# Substitutions in a minibinder designed against the terminase small subunit

The target was the terminase small subunit.

Target sequence: MNRKEEVLDICKALDVETLKLIDPLIDQLVFLEGKLNYLKTLPFIIVKPGDETKQKVTPAYKQYKDLSQSYLNALKVVNGALGIESETVESPLRQYMEQRLQKTND

Starting binder sequence: GEDDYEEEEEIEIELMELIVDATEALANLFVEILKYVVMLKKKEKAGEATPDDFEQLDKVKEKYKAAQKAYKEAAEAAEELEEEED

Here is the predicted structure of the unmutated complex.
């Protein structure tokens, strides 16, 4: 099962409008992941000629870093569309469960 | 000079490793979080959500937040290092 199919299979219990919204967003995620995975097959470190103890990062890594920022942004968009946003405080769902926990911890 | 290789390159390579590790962790943790959130939405509709369900989600979310923070700190440090090289 490929990455897009994995994500959509997990989400199939969600409503049709949500699925239509996330489909192109998952396409974007999978595309960026493919580019990042390809870049990882290239050297990220090169050794200084004549001195194996000295190293530098490569252009492939610099491209990876730039794309990884786009990937994190894409993750944030998908998380928002799915309601997976990392809440810190004031999530209605979290607040409800905290109330139930207090009741059960009496 | 030559000595720039010894300290700045070691730091840049460490930052590289942190960025790559955090990016991969985020990709994997995203799917784990997704699974828990979808399961919880189903259980919430059925009135069957438990505190253990939320505890598991919180654990994965904390790992996700830690990976985000690690990425952000490493990326900021890498940007500062690039500015010094100019």
């Amino acid at each position: 099962m490929n990455r897009k199919e994995e994500v959509l299979d997990i989400c199939k219990a969600l409503d049709v409008e949500t699925l239509k919204l996330i489909d192109p967003l998952i396409d974007q995620l999978v595309f960026l992941e493919g580019k990042l995975n390809y870049l990882k097959t290239l050297p990220f470190i090169i050794v200084k000629p004549g001195d194996e103890t000295k190293q530098k990062v490569t252009p492939a890594y610099k491209q990876y870093k730039d794309l990884s920022q786009s990937y994190l942004n894409a993750l944030k968009v998908v998380n928002g569309a799915l309601g997976i946003e990392s809440e810190t405080v004031e999530s209605p769902l979290r607040q409800y469960m905290e109330q139930r926990l207090q009741k059960t911890n009496d | 000079g030559e000595d720039d290789y010894e300290e700045e390159e070691e730091i840049e390579i460490e930052l590289m490793e942190l960025i790559v590790d955090a990016t991969e962790a985020l990709a994997n943790l995203f799917v784990e979080i997704l699974k828990y959130v979808v399961m919880l939405k189903k259980k919430e509709k059925a009135g069957e959500a438990t505190p253990d369900d939320f505890e598991q989600l919180d654990k994965v979310k904390e790992k996700y937040k830690a990976a985000q923070k690690a990425y952000k700190e490493a990326a900021e440090a890498a940007e500062e290092l690039e500015e010094e090289e100019d």

All structures and effects on binding were predicted computationally, and none was measured.

## 1. Lys35 to Arg and Tyr71 to His

Together, these substitutions were predicted to strengthen binding relative to the starting design, the initial reference. In the binder's first helix, Arg35 kept the lysine's contact with target Ile10 and added a salt bridge to target Glu6. In the second helix, His71 preserved the tyrosine's hydrogen bond to target Ser68 and its packing against Ser68, Gln69 and Leu72, but lost a hydrogen bond to the Gln69 backbone. The new charge pair was a plausible source of the gain, although neither substitution was tested alone. This variant became the reference.

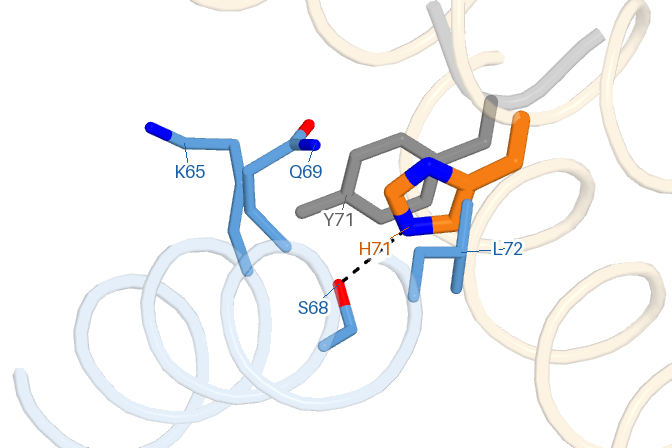
Binder Tyr71 to His, with the old side chain in gray, the new one in orange, and target Lys65, Ser68, Gln69 and Leu72 in blue. Only one of the repeated predictions is pictured each time, with dashes for its possible hydrogen bonds; a bond that most other predictions lack is treated as absent in the text.

## 2. Leu34 to Arg

Predicted affinity decreased following this substitution. Leu34, in the binder's first helix, had rested against target Cys11. Arginine lost that contact, instead touching target Ile10 and Leu82 and hydrogen bonding to the Ile10 backbone. Placing a charge among nonpolar side chains, without an acidic partner, probably cost more than the hydrogen bond returned. Leu34 was retained.

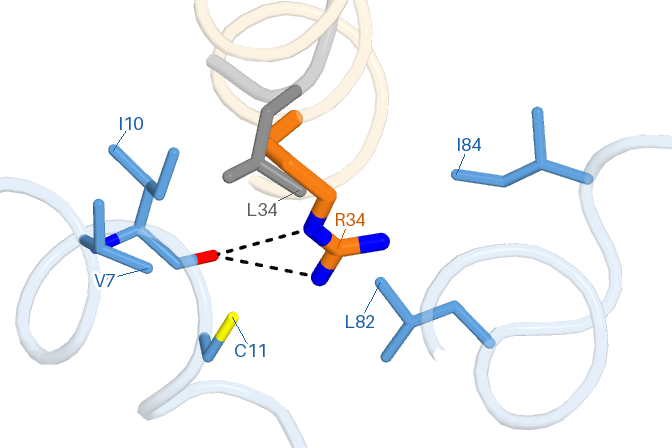
Binder Leu34 to Arg, with target Val7, Ile10, Cys11, Leu82 and Ile84.

## 3. Phe54 to Tyr and Glu85 to Met

This double mutant was expected to bind about as avidly as the reference. Neither aromatic residue at position 54, in the binder's second helix, made steady contact with the target. At the far end of that helix, methionine removed the salt bridge from Glu85 to target Lys62 and formed nothing in its place, suggesting that this terminal charge pair contributed little. Neither substitution was kept.

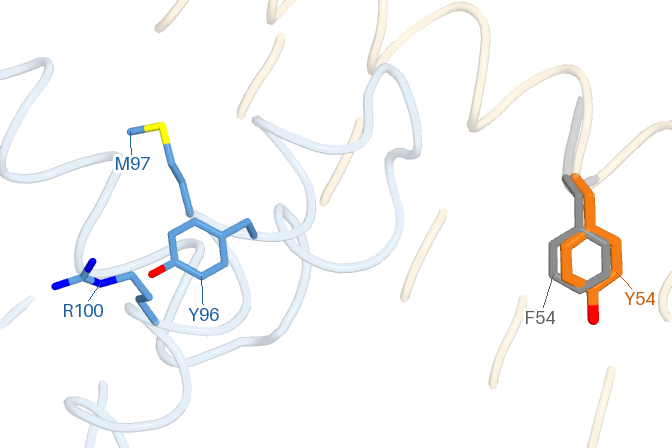
Binder Phe54 to Tyr, with target Tyr96, Met97 and Arg100.

## 4. Tyr5 to Leu and Glu7 to Val

In this variant, modelled recognition of the target was comparable to that of the reference. Tyr5, near the binder's N terminus, had lain against target Val47, Lys48, Gln55 and Lys56, whereas leucine made no lasting contact. Position 7 stayed clear of the target with either residue. A new salt bridge between binder Glu9 and target Lys48 may have offset the loss of the ring. The reference was unchanged.

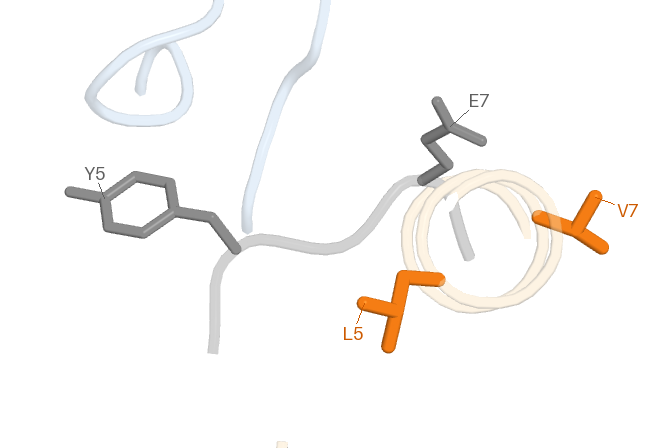
Binder Tyr5 to Leu and Glu7 to Val, with the old binder laid onto the new pose and no target residue near enough to be drawn.

## 5. Glu10 to Phe

This substitution left predicted binding essentially as it was. Neither side chain engaged the target from this position in the binder's first helix, so the added hydrophobic surface apparently had no partner. Glu10 was retained.

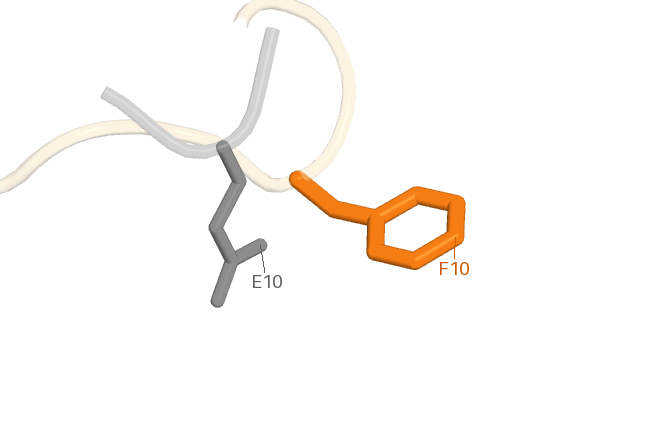
Binder Glu10 to Phe, with no target residue close enough to be shown.

## 6. Val37 to Tyr

Computed affinity increased over that of the reference. Val37, late in the binder's first helix, had only grazed target Ile84. The longer tyrosine lay against both Leu82 and Ile84 and hydrogen bonded to the Leu82 backbone, suggesting that its ring filled unused space while its hydroxyl found a polar partner. The pose also shifted, bringing binder Val38 against target Leu14 and binder Glu6 into a salt bridge with target Lys54, so the benefit may not have been purely local. This variant became the reference.

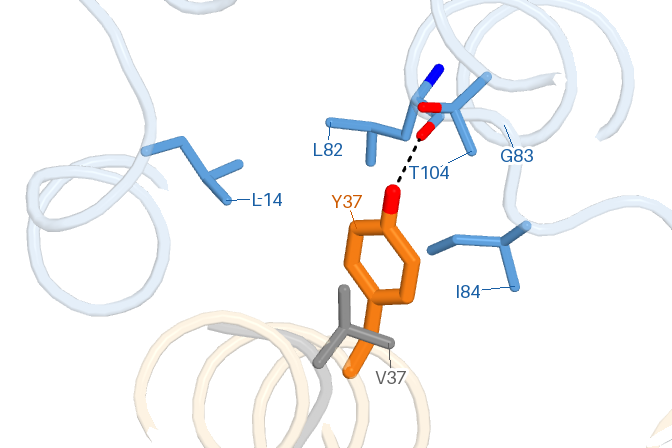
Binder Val37 to Tyr, with target Leu14, Leu82, Gly83, Ile84 and Thr104.

## 7. Ile13 to Phe

The Phe13 mutant was predicted to bind much as the reference did. Ile13, in the binder's first helix, had touched target Gln55, and the ring reached Ile45 as well. Binder Tyr5 also gained contacts, while binder Glu6 lost its salt bridge to target Lys54. The extra bulk was accommodated without evident benefit and was not kept.

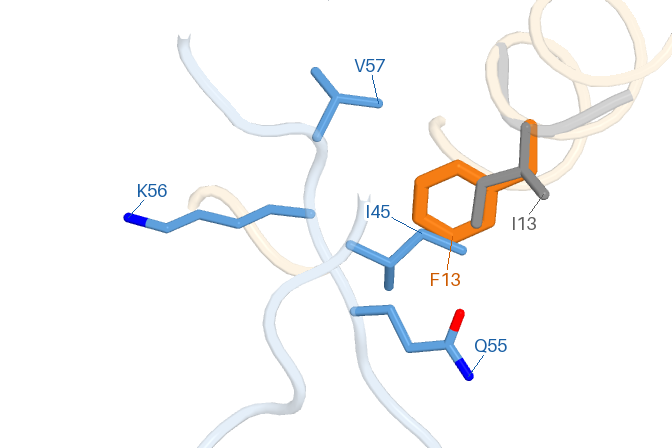
Binder Ile13 to Phe, with target Ile45, Gln55, Lys56 and Val57.

## 8. Glu55 to Asp

With Asp55, predicted recognition of the target matched that of the reference. The substitution shortened a side chain in the binder's second helix while preserving its charge, and neither residue contacted the target persistently. Glu55 was retained.

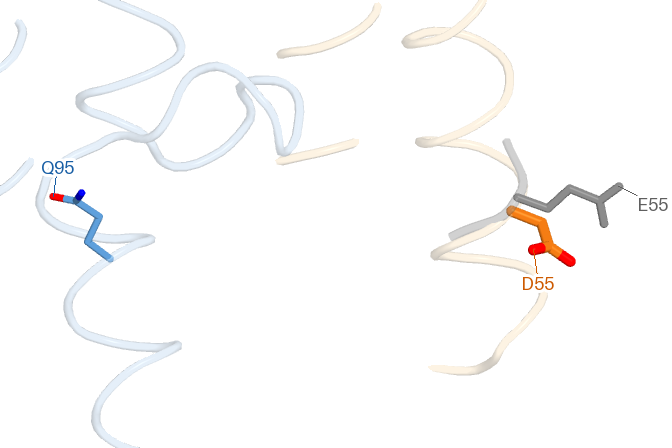
Binder Glu55 to Asp, with target Gln95.

## 9. Glu6 to Tyr

Replacing binder Glu6 with tyrosine had little effect on modelled binding. The salt bridge to target Lys54 gave way to a hydrogen bond between the backbones of Tyr6 and target Gln55, an interaction that does not involve the ring. Neighbouring Tyr5 gained contacts with target Lys54, Gln55 and Lys56, while binder Glu12, Ile13 and Met16 lost some of theirs. These changes may have balanced out, and the reference was unchanged.

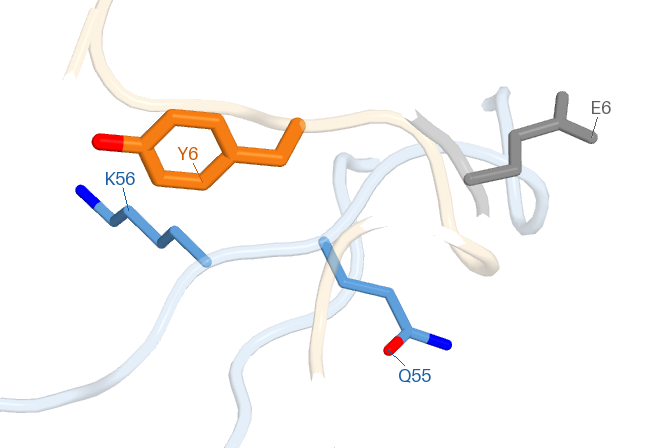
Binder Glu6 to Tyr, with the old binder laid onto the new pose and target Gln55 and Lys56 shown.

## 10. Ala27 to Pro

Predicted affinity was maintained following this substitution. Like alanine, proline touched target Tyr71 and formed a backbone hydrogen bond with target Arg3, and it additionally reached target Glu33. Binder Phe30, however, lost contact with target Asn79, as did binder Ile19 with target Tyr61 and Tyr64. Proline usually destabilizes the middle of a helix, but no net penalty was apparent here. Ala27 was retained.

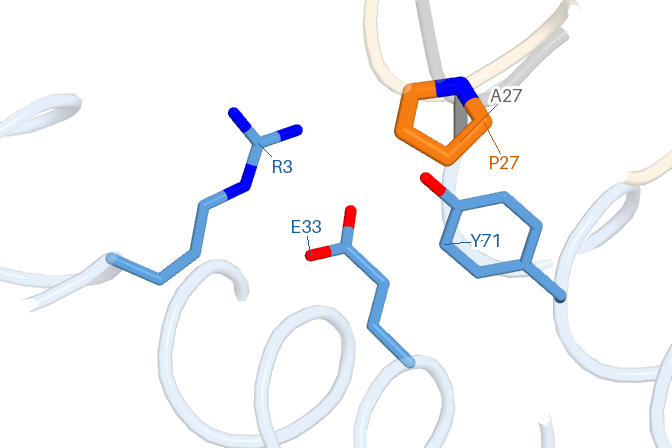
Binder Ala27 to Pro, with target Arg3, Glu33 and Tyr71.

## 11. Phe54 to Met

The Met54 mutant was expected to bind far less avidly than the reference, and its position on the target could not be modelled reliably. Because binder Phe54 had made no steady target contact, lost interface packing did not explain the result. Given that tyrosine had been tolerated in variant 3, an aromatic ring here may help to hold the binder's helices in their binding arrangement. The substitution was rejected.

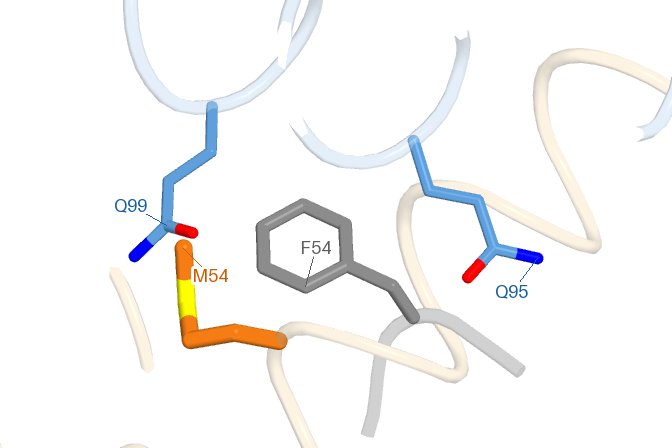
Binder Phe54 to Met, with the variant laid onto the earlier design's pose and target Gln95 and Gln99 shown.

## 12. Glu6 to Ser

In the Ser6 variant, computed recognition was on a par with the reference. The short, neutral side chain gave up the salt bridge to target Lys54 and made no stable contact of its own, although binder Tyr5 now touched that lysine. Together with variant 9, this suggested that the charge pair was dispensable. The substitution was not kept.

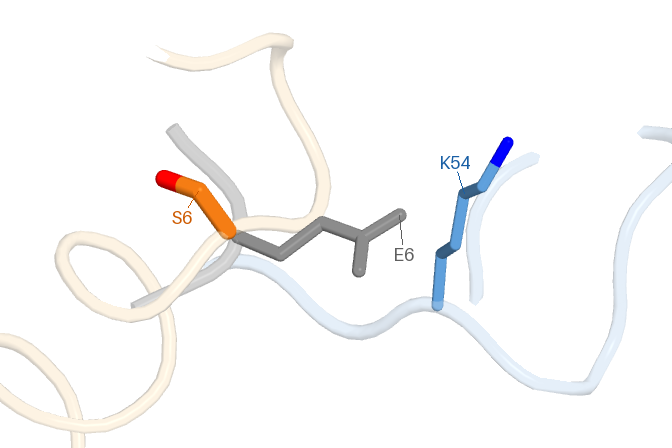
Binder Glu6 to Ser, with target Lys54.

## 13. Ile13 to Ala

Truncating binder Ile13 left predicted binding about the same. Alanine lost the contact with target Gln55 and only brushed Ile45, while binder Tyr5 settled against target Lys54, Gln55 and Lys56. Since both a larger and a smaller residue were tolerated, position 13 did not appear to require a close fit. Ile13 was retained.

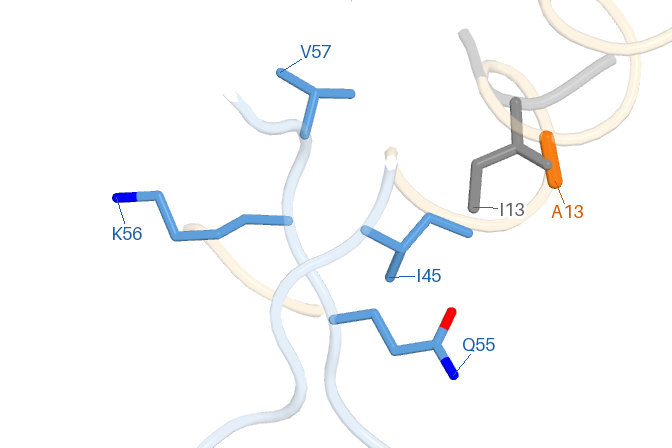
Binder Ile13 to Ala, with target Ile45, Gln55, Lys56 and Val57.

## 14. Val20 to Ala and Phe54 to Glu

Predicted affinity fell sharply following these substitutions. Val20, in the binder's first helix, had contacted target Phe44 and Tyr64, whereas alanine reached only Tyr64. Glu54, like phenylalanine, had no steady target partner. Thinner hydrophobic packing may have contributed, but variant 11 suggested that removing the ring at position 54 could be damaging by itself. The two effects could not be separated, and both substitutions were rejected.

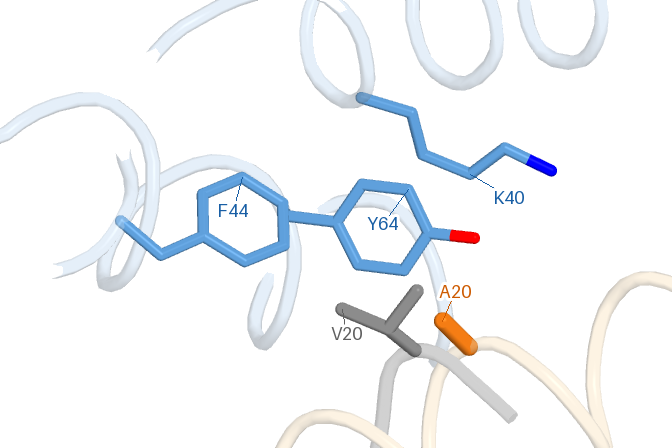
Binder Val20 to Ala, with target Lys40, Phe44 and Tyr64.

## 15. Thr23 to Leu

The Leu23 mutant was predicted to bind less avidly than the reference. Thr23, midway along the binder's first helix, had sat against target Tyr64 and Ser68. Leucine kept these contacts and extended to target Leu36 and Tyr71, but the pose shifted, parting binder Glu6 from target Lys54 and binder Ile13 from target Gln55. Those contacts had proved expendable in other variants, so crowding at this central site was the likelier cause. Thr23 was retained.

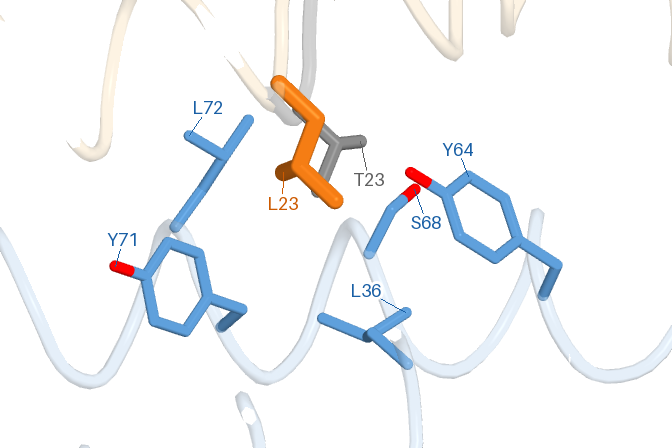
Binder Thr23 to Leu, with target Leu36, Tyr64, Ser68, Tyr71 and Leu72.

## 16. Glu62 to Arg

With Arg62, modelled recognition remained close to that of the reference. Neither residue at this position in the binder's second helix steadily engaged the target. Elsewhere, binder Lys61 gained contact with target Thr88, and binder Glu79 lost its salt bridge to target Lys65. The charge reversal was not adopted.

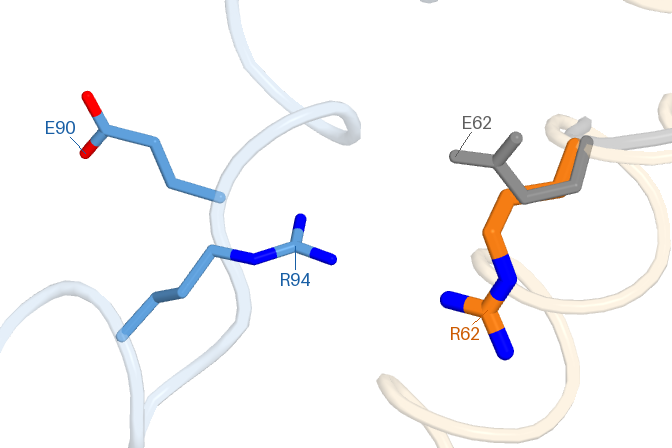
Binder Glu62 to Arg, with target Glu90 and Arg94.

## Final design and interface preferences

The best design was variant 6, carrying Lys35 to Arg, Val37 to Tyr and Tyr71 to His. It had a confidently modelled interface and was predicted to bind far better than the starting design.

Final binder sequence: GEDDYEEEEEIEIELMELIVDATEALANLFVEILRYYVMLKKKEKAGEATPDDFEQLDKVKEKYKAAQKAHKEAAEAAEELEEEED

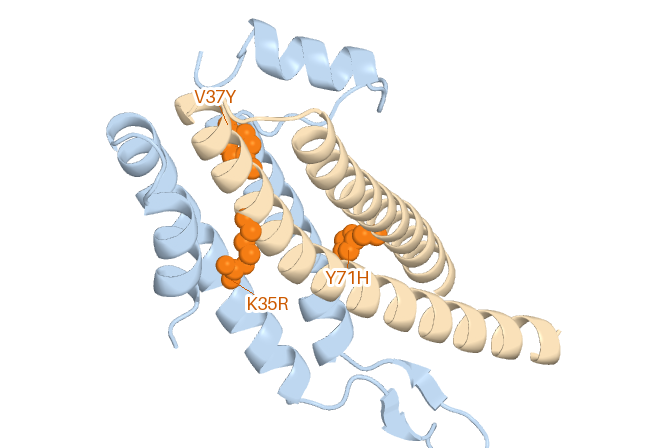
The final complex, with the target in pale blue, the binder in pale orange and the side chains that differ from the start as orange spheres.

The modelled interface rested largely on nonpolar residues of the binder's first helix. Met16, Ile19 and Val20 covered the target surface around Phe44, Tyr61 and Tyr64, while Leu26 and Phe30 met target Leu72, Leu75 and Val78. Binder Glu24 paired with target Lys40. From the second helix, His71 and Tyr64 hydrogen bonded to target Ser68 and Asn79, respectively, and Glu79 and Glu82 paired with target Lys65. Most of these positions were not varied individually.

The predictions favored tyrosine at binder position 37, combining packing against target Leu82 and Ile84 with a backbone hydrogen bond, and arginine at 35 near target Glu6, introduced together with His71. They also favored keeping a nonpolar residue at 34, a compact one at 23 and an aromatic ring at 54, even though that ring made no steady target contact. They disfavored a positive charge at 34, added bulk at 23 and loss of the ring at 54, and offered no gain from the substitutions tried near the binder's termini or at positions 10, 13, 27, 55 and 62.